# Side-chain choices for a minibinder against a PARP catalytic domain

A protein surface that mixes greasy side chains, charged groups and exposed backbone poses an awkward problem: a binder must displace water from the nonpolar parts without leaving buried polar groups unpartnered. The site here, on a PARP catalytic domain-containing protein from Percomorphaceae, presented that mixture to a 65-residue, three-helix minibinder. Nothing was measured experimentally; all structures and binding effects were predicted by computation.

Target sequence: MYFQWAEDDFLPPGVIRVDCEGPRDGTTYVMYHGTTSARAKSILMTGFHQSPDGMLGPGVYLSRDLEKASRYPIGHPEYDRVVIKVIVNVGKVIVINYQNHPLKKTWQYNGYNTAWVPPGCGMVKSGLEENCVWDTSRILIIGTIEPKPVQGAWGSAWGSAWGYR

Starting binder: MKFSVFNLRKALRELIRAFVEGKSVDEIIKKYRDKAKELSAEDRKYFIKRLEKIKEFAKELAAKQ

Predicted complex (target, then binder):
């Protein structure tokens, strides 16, 4: 079965969906968080909590790339994934672009609000960007995106046409 | 829950507009608090926290206009 991840075009005034570089200081961006349906329900009710152990230390891990976010959690069934759509005031941004960066896990205590790993810098296996936001008050949930089965996919076509066979 | 993300989106847009125009936001906040009375006491508590966060974001976004 094949799924699509379509979002609506809601974009508040002053919010940036994507620009050509990494996130700029003080800018508010649309970002995405891929998770399970159960975790998404919890997050919608109580807000985000920091992940205690990530590549960039504690924080909420987000991407400006919807397609990347839809792949998470890795190994979890796609039908049970949800992407949470947020806006984030990134505050002061640090670029972390190599494995032994001295602030890799401590930027949070050094005056930075968001850590950004650039695409293609050798830190993320997918080669895609990563953002970590420590202060959860900077994150406002503005929607969810759920996987929609694609009509005519092999499993879908067989399932609906041959239910007892 | 009865209050969906759609209602939060509407609140965000209304609040941004009010801040841009230099108008009081009190009646907008009251409107959404009144709507939240339809929720359980527990859900209303979380909704009120979200509404305050939306107000903060709206003020910041309006200042960038």
């Amino acid at each position: 079965m094949y799924f699509q991840w379509a979002e609506d075009d809601f974009l508040p005034p002053g919010v940036i969906r994507v620009d050509c570089e990494g996130p700029r200081d003080g800018t508010t961006y649309v970002m995405y968080h891929g998770t399970t349906s159960a975790r998404a329900k919890s997050i919608l009710m109580t807000g985000f909590h920091q992940s205690p152990d990530g590549m960039l230390g504690p924080g909420v891990y987000l991407s400006r790339d919807l397609e990347k976010a839809s792949r998470y959690p890795i190994g979890h069934p796609e039908y049970d994934r949800v992407v949470i759509k947020v806006i984030v005031n990134v505050g002061k941004v640090i670029v972390i672009n190599y494995q032994n960066h001295p602030l890799k896990k401590t930027w949070q205590y050094n005056g930075y609000n968001t850590a950004w790993v650039p695409p293609g810098c050798g830190m993320v296996k997918s080669g895609l960007e990563e953002n970590c936001v420590w202060d959860t008050s900077r994150i406002l949930i503005i929607g969810t995106i759920e996987p929609k089965p694609v009509q005519g996919a092999w499993g879908s076509a067989w399932g609906s046409a041959w239910g007892y066979r | 829950m009865k209050f969906s993300v759609f209602n939060l989106r509407k609140a965000l847009r209304e609040l941004i507009r009010a801040f841009v125009e230099g108008k009081s936001v009190d009646e907008i906040i009251k409107k959404y608090r009144d709507k939240a009375k339809e929720l359980s006491a527990e859900d209303r508590k979380y909704f009120i926290k979200r509404l305050e966060k939306i107000k903060e974001f709206a003020k910041e976004l309006a200042a960038k206009q």

Each variant was built from and compared with the parent, meaning the best design so far. All substitutions were in the binder.

Variant 1. Phe57Ile replaced a helix 3 ring that rested against target Ile87, Arg138, Ile139 and Leu140. Predicted affinity decreased sharply, and the parent stayed. The binder could not be placed reliably, so its contacts were unknown. A shorter, branched side chain probably could not cover this broad patch.

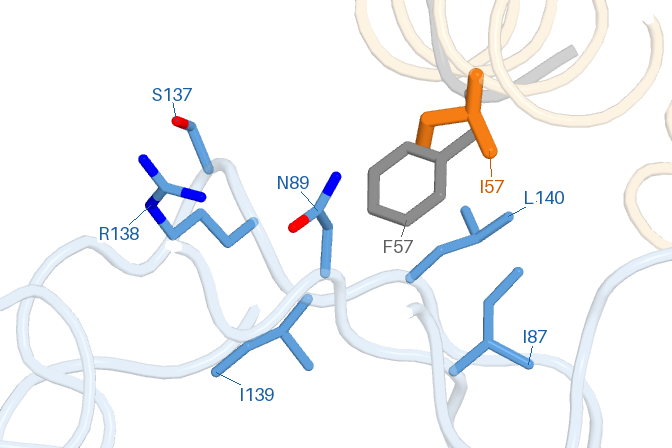
Phe57Ile is shown with the old side chain in gray, the new one in orange, and target residues including Ile87 and Leu140 in blue. Each close-up shows one of several predicted models, with close polar atoms joined by dashes; the text goes by what most predictions agree on, which may be fewer bonds.

Variant 2. Ser4Phe changed a helix 1 serine that had no consistent target contact. The modelled interaction got much stronger, and this became the parent. The new ring lay against target Met45, likely burying nonpolar surface that serine could not reach.

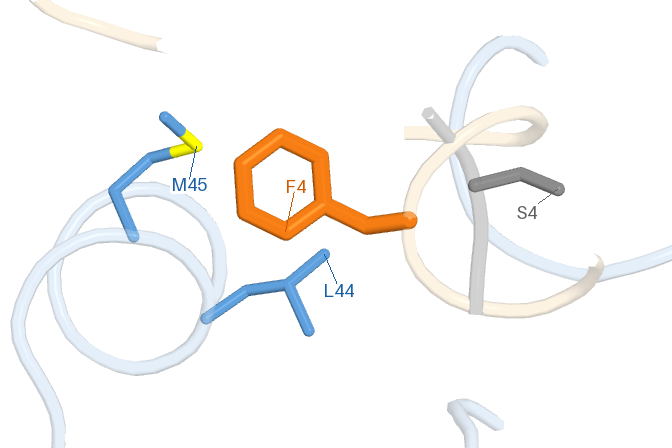
Ser4Phe is shown beside target Leu44 and Met45.

Variant 3. Lys53Glu + Leu61Lys altered two helix 3 residues. Lys53 had hydrogen-bonded to the backbone of target Thr136 and Ile139 and touched Ser137 and Leu140, while Leu61 had covered target Gly14, Val15 and Thr28. The pair was predicted to diminish binding greatly and was dropped. No dependable binding arrangement emerged. Glutamate near backbone carbonyls and lysine on a largely nonpolar patch were both plausible causes.

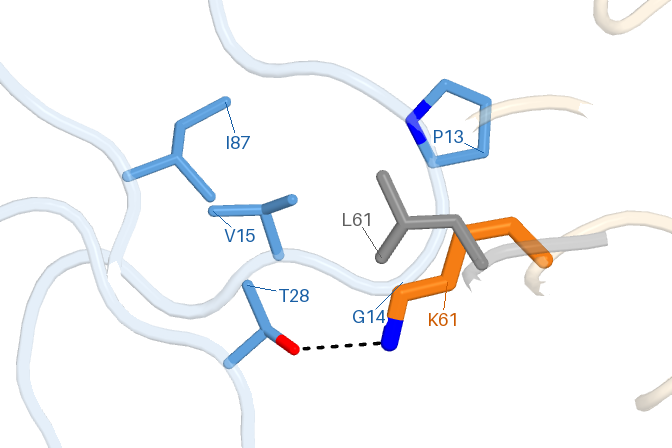
Leu61Lys appears with target Gly14, Val15 and Thr28.

Variant 4. Arg13Met + Glu56Arg replaced a helix 1 arginine touching target Phe10 and a helix 3 glutamate with no regular target partner. Predicted affinity increased, and both substitutions were carried forward. Met13 reached target Pro12 and Pro13 as well as Phe10, and Arg56 hydrogen-bonded to the backbone of target Ser137. Binder Arg9 also no longer sat near the like-charged target Lys85. Any of these changes could have helped.

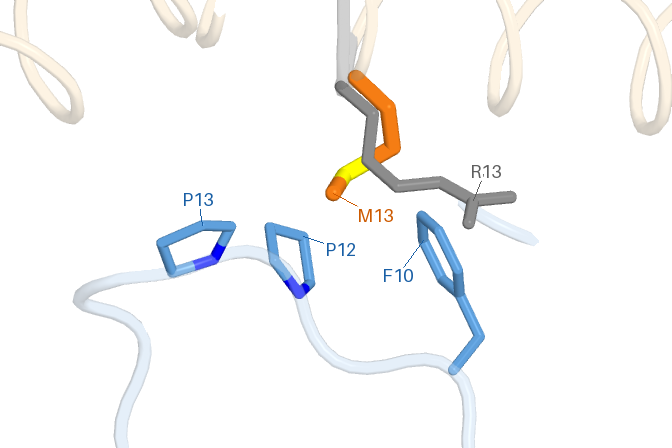
Arg13Met is drawn with target Phe10, Pro12 and Pro13.

Variant 5. Tyr46Phe removed the hydroxyl from a helix 3 ring lying on target Met45 and Thr46. The modelled interaction was essentially unchanged, so the parent remained. Phenylalanine kept both contacts, suggesting that the hydroxyl added little.

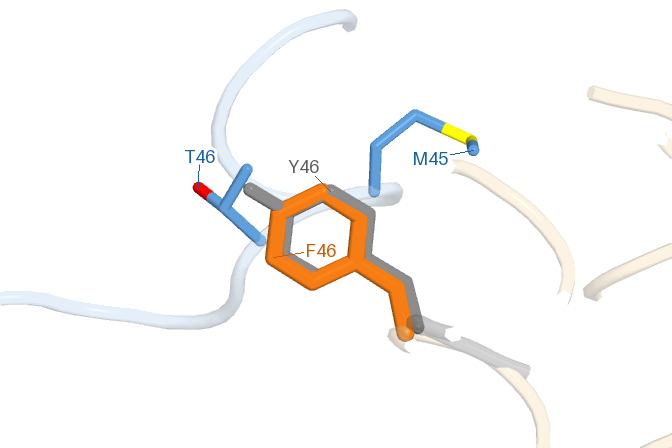
Tyr46Phe is shown next to target Met45 and Thr46.

Variant 6. Glu27Pro + Tyr46Leu changed the same tyrosine and a helix 2 glutamate outside the interface. Predicted affinity held steady, and neither was kept. Pro27 made no lasting target contact, while Leu46 touched only target Met45. The contact with target Thr46 appeared dispensable.

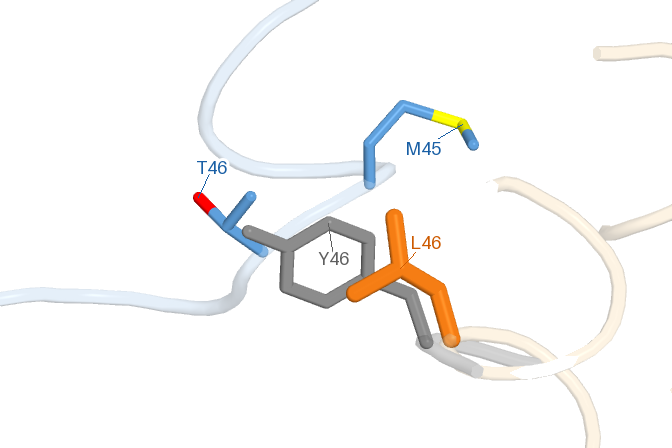
Tyr46Leu appears alongside target Met45 and Thr46.

Variant 7. Lys53Tyr exchanged the lysine that bridged the backbone of target Thr136 and Ile139 and lay along Ser137 and Leu140. The modelled interaction got weaker, and lysine stayed. Tyrosine retained only the contact with target Ser137. Its rigid ring perhaps could not settle against target Leu140 as a flexible chain could.

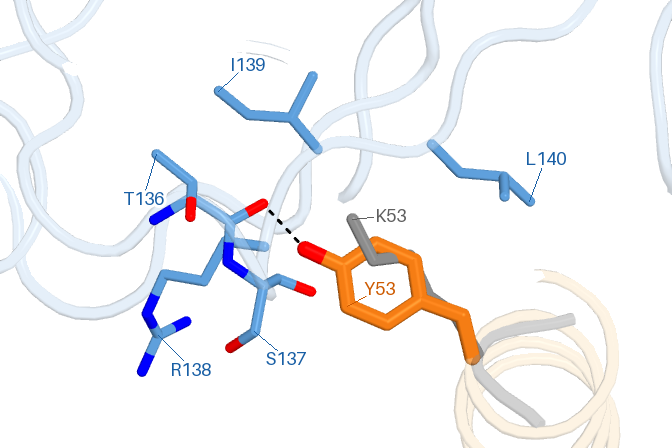
Lys53Tyr is shown with target residues Thr136 through Leu140.

Variant 8. Met13Ile put a branched side chain where methionine had touched target Phe10, Pro12 and Pro13. Predicted binding was about the same, leaving the parent in place. Isoleucine lost target Pro13 but kept the other two, which apparently gave enough nonpolar coverage.

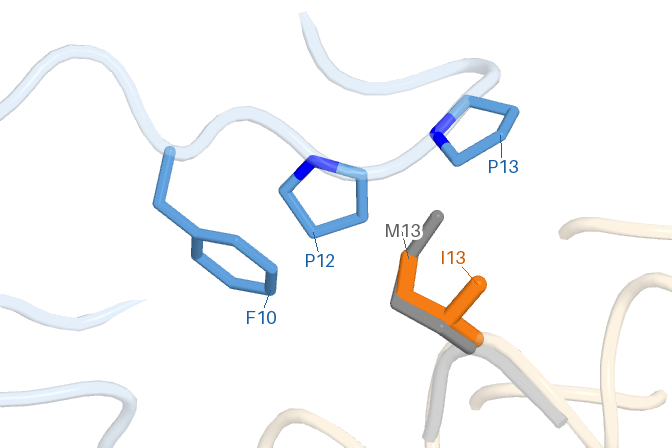
Met13Ile appears beside target Phe10, Pro12 and Pro13.

Variant 9. Arg9Asp reversed a charge on helix 1. The arginine had formed a salt bridge with target Asp8, leaned on Phe10 and hydrogen-bonded to the Ile142 backbone. Predicted affinity decreased steeply, and the variant was discarded. The binder shifted, leaving Asp9 just grazing target Leu44. Binder Ile16 and Phe19 gained contacts, but Met1, Phe4 and Val5 lost theirs. A short, negative side chain likely could not replace the interactions that positioned this helix.

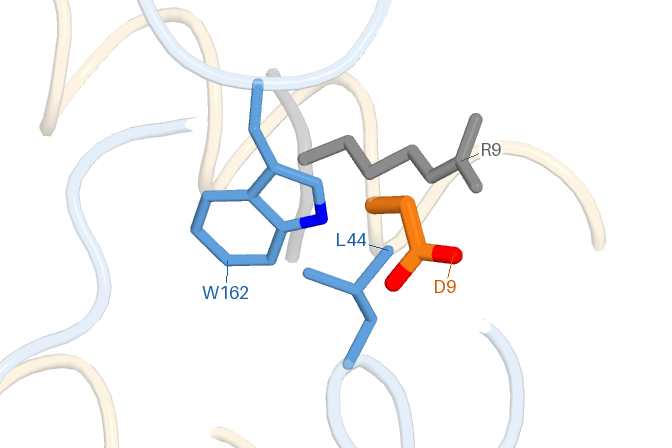
Arg9Asp is shown with target Leu44 and Trp162, with the parent overlaid on the variant's pose.

Variant 10. Leu61Glu placed an acid where leucine had covered target Gly14, Val15 and Thr28. The modelled interaction got far weaker, so leucine was retained. Glu61 touched and hydrogen-bonded to target Thr28 but left the other two. Elsewhere, some contacts formed and others broke, including that of binder Ile16 with target Pro13. The new hydrogen bond probably could not repay the lost packing and the cost of stripping water from a charge.

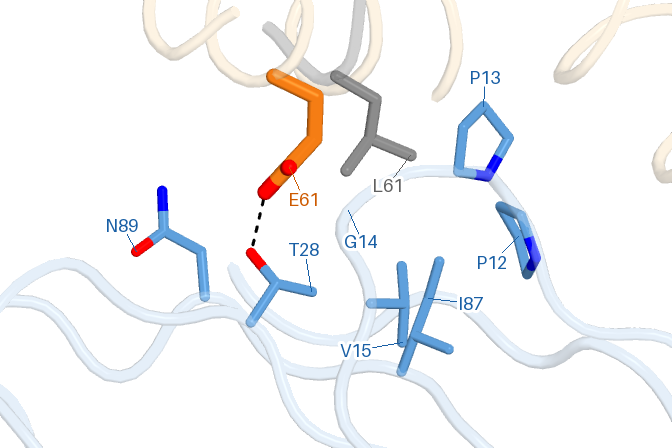
Leu61Glu is drawn among target residues including Gly14, Val15 and Thr28.

Variant 11. Tyr46Ile + Phe57Thr removed two rings, one on target Met45 and Thr46, the other on the patch around target Ile87 and Leu140. The combination was predicted to diminish binding and was set aside. Ile46 kept only target Met45, and Thr57 only target Leu140, while binder Phe4, Leu12 and Asp43 also lost contacts. Earlier variants made position 57 the likelier cause, though this pair could not establish that.

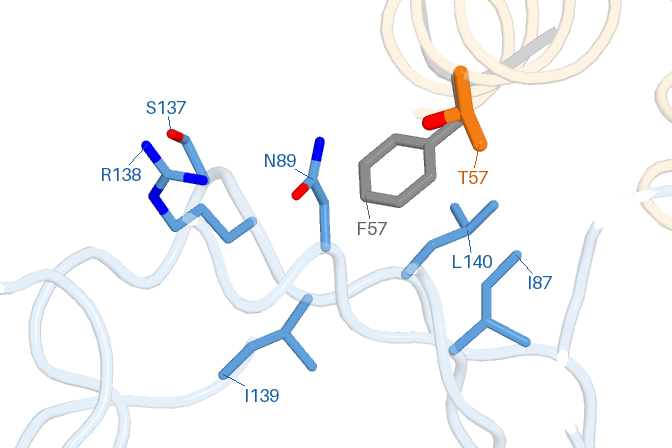
Phe57Thr appears with target Ile87, Arg138, Ile139 and Leu140.

Variant 12. Phe6Glu + Leu8Thr made helix 1 more polar. Phe6 had no persistent target contact, and Leu8 only brushed target Ile141. The pair was predicted to boost binding and became the parent. Thr8 settled against target Leu140, Glu6 stayed off the interface, and binder Arg9 was again near target Lys85. The smaller threonine may have fitted better, but neither substitution was tried alone.

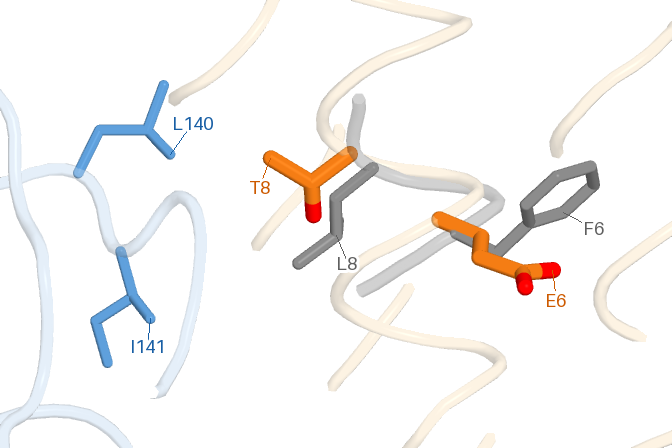
Leu8Thr and Phe6Glu are shown with target Leu140 and Ile141.

Variant 13. Arg56Tyr replaced the arginine bonded to the backbone of target Ser137. Predicted affinity hardly moved, and the parent stood. Tyrosine lost that bond and merely skimmed target Asn89, suggesting that the bond contributed little.

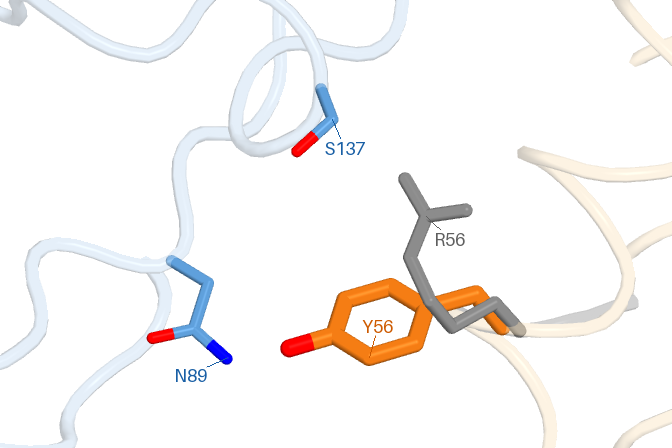
Arg56Tyr is drawn with target Asn89 and Ser137.

Variant 14. Glu27Pro + Lys35Leu changed two helix 2 residues, neither in regular contact with the target. The modelled interaction stayed level, and the pair was not adopted. Both new residues also remained outside the interface, which likely explained the result.

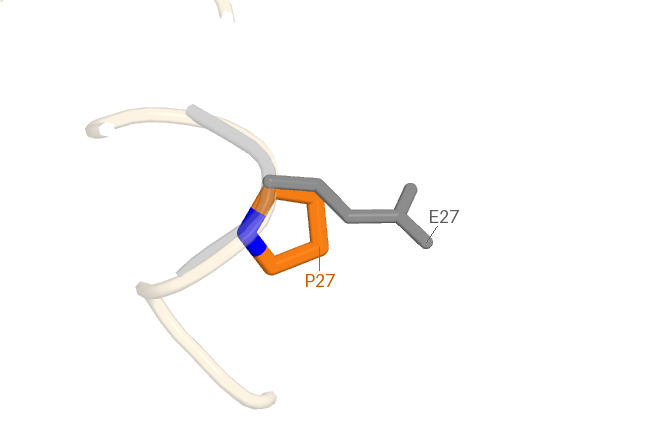
Glu27Pro is shown with no target residue near enough to draw.

Variant 15. Met1Gln + Lys64Met altered both ends of the binder. Met1 had rested on target Lys41 and Leu44, and Lys64 had hydrogen-bonded to the backbone of target Gly26. No appreciable change in binding was predicted, so the parent continued. Gln1 kept target Leu44, while Met64 scarcely reached target Gly26. These peripheral contacts seemed to matter little.

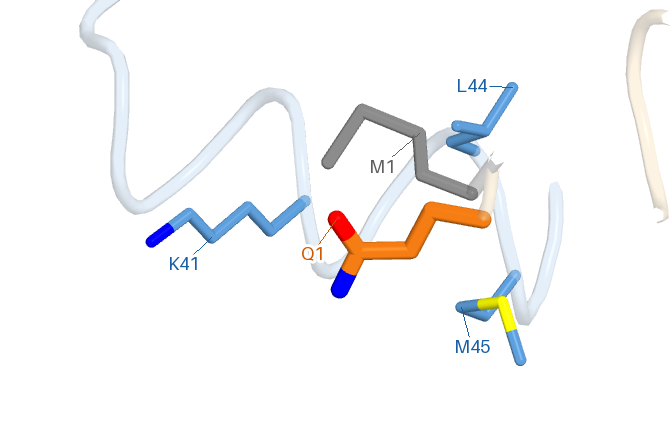
Met1Gln appears with target Lys41, Leu44 and Met45.

Variant 16. Phe4Tyr + Glu60Asp modified the ring on target Met45 and a helix 3 acid hydrogen-bonded to target Asn89. Predicted affinity was similar, and neither was carried forward. Both contacts survived, probably because the chemistry was largely conserved. Binder Arg50 and Arg56 lost bonds to the backbone of target Met45 and Ser137, respectively, perhaps offset by binder Arg9 parting from target Lys85.

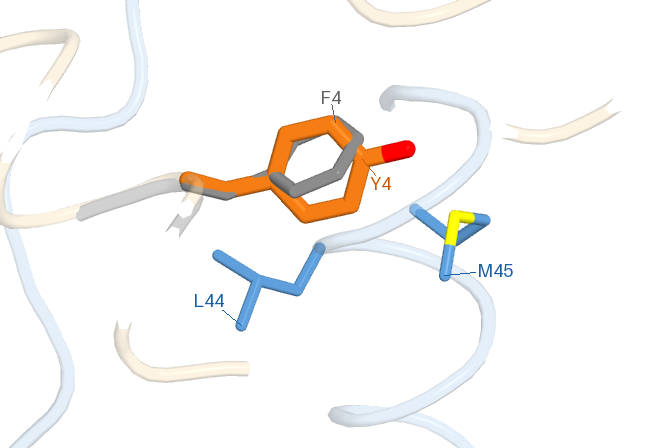
Phe4Tyr is shown beside target Leu44 and Met45.

Variant 17. Leu12Val + Lys53Met shortened a helix 1 residue touching target Pro12 and Leu140 and removed the amine bonded to target Thr136 and Ile139. The modelled interaction was about as strong as before, and the parent was kept. Val12 only grazed target Phe10 and Pro12. Met53 lost both hydrogen bonds but still lay along target Ser137 and Leu140, suggesting that flexible packing mattered more here than positive charge.

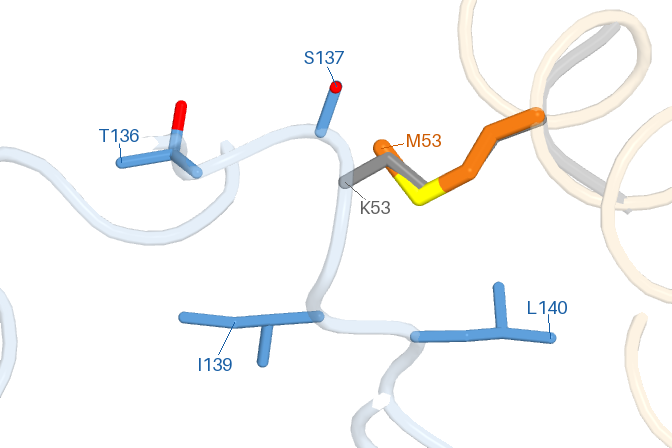
Lys53Met is drawn with target Thr136, Ser137, Ile139 and Leu140.

The best design overall was variant 12, carrying Ser4Phe + Phe6Glu + Leu8Thr + Arg13Met + Glu56Arg. Its interface was modelled with confidence, and its predicted binding was far stronger than that of the start.

Final binder: MKFFVENTRKALMELIRAFVEGKSVDEIIKKYRDKAKELSAEDRKYFIKRLEKIKRFAKELAAKQ

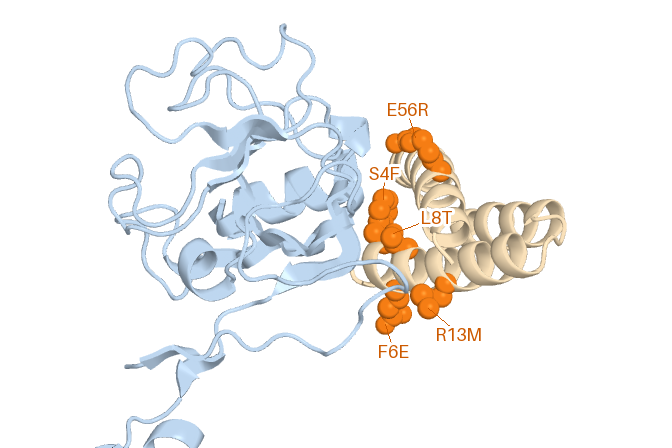
The final complex is shown with the target in pale blue, the binder in pale orange, and side chains that differ from the start as orange spheres.

For this target, the predictions favored an interface carried by helices 1 and 3. Its clearest preferences were an aromatic ring at binder position 57 over target Ile87 and Leu140, a nonpolar residue at 61 against target Gly14 and Val15, arginine at 9 facing target Asp8, and a ring at 4 on target Met45. A slender, flexible chain suited binder position 53. A nonpolar residue at 13 and threonine at 8 were also favored, although each gain came with a second substitution. Binder positions 46 and 56, the chain ends and the tested helix 2 sites tolerated change. The predictions argued against an acid at 9 or 61, a smaller nonaromatic residue at 57, and a bulky ring at 53.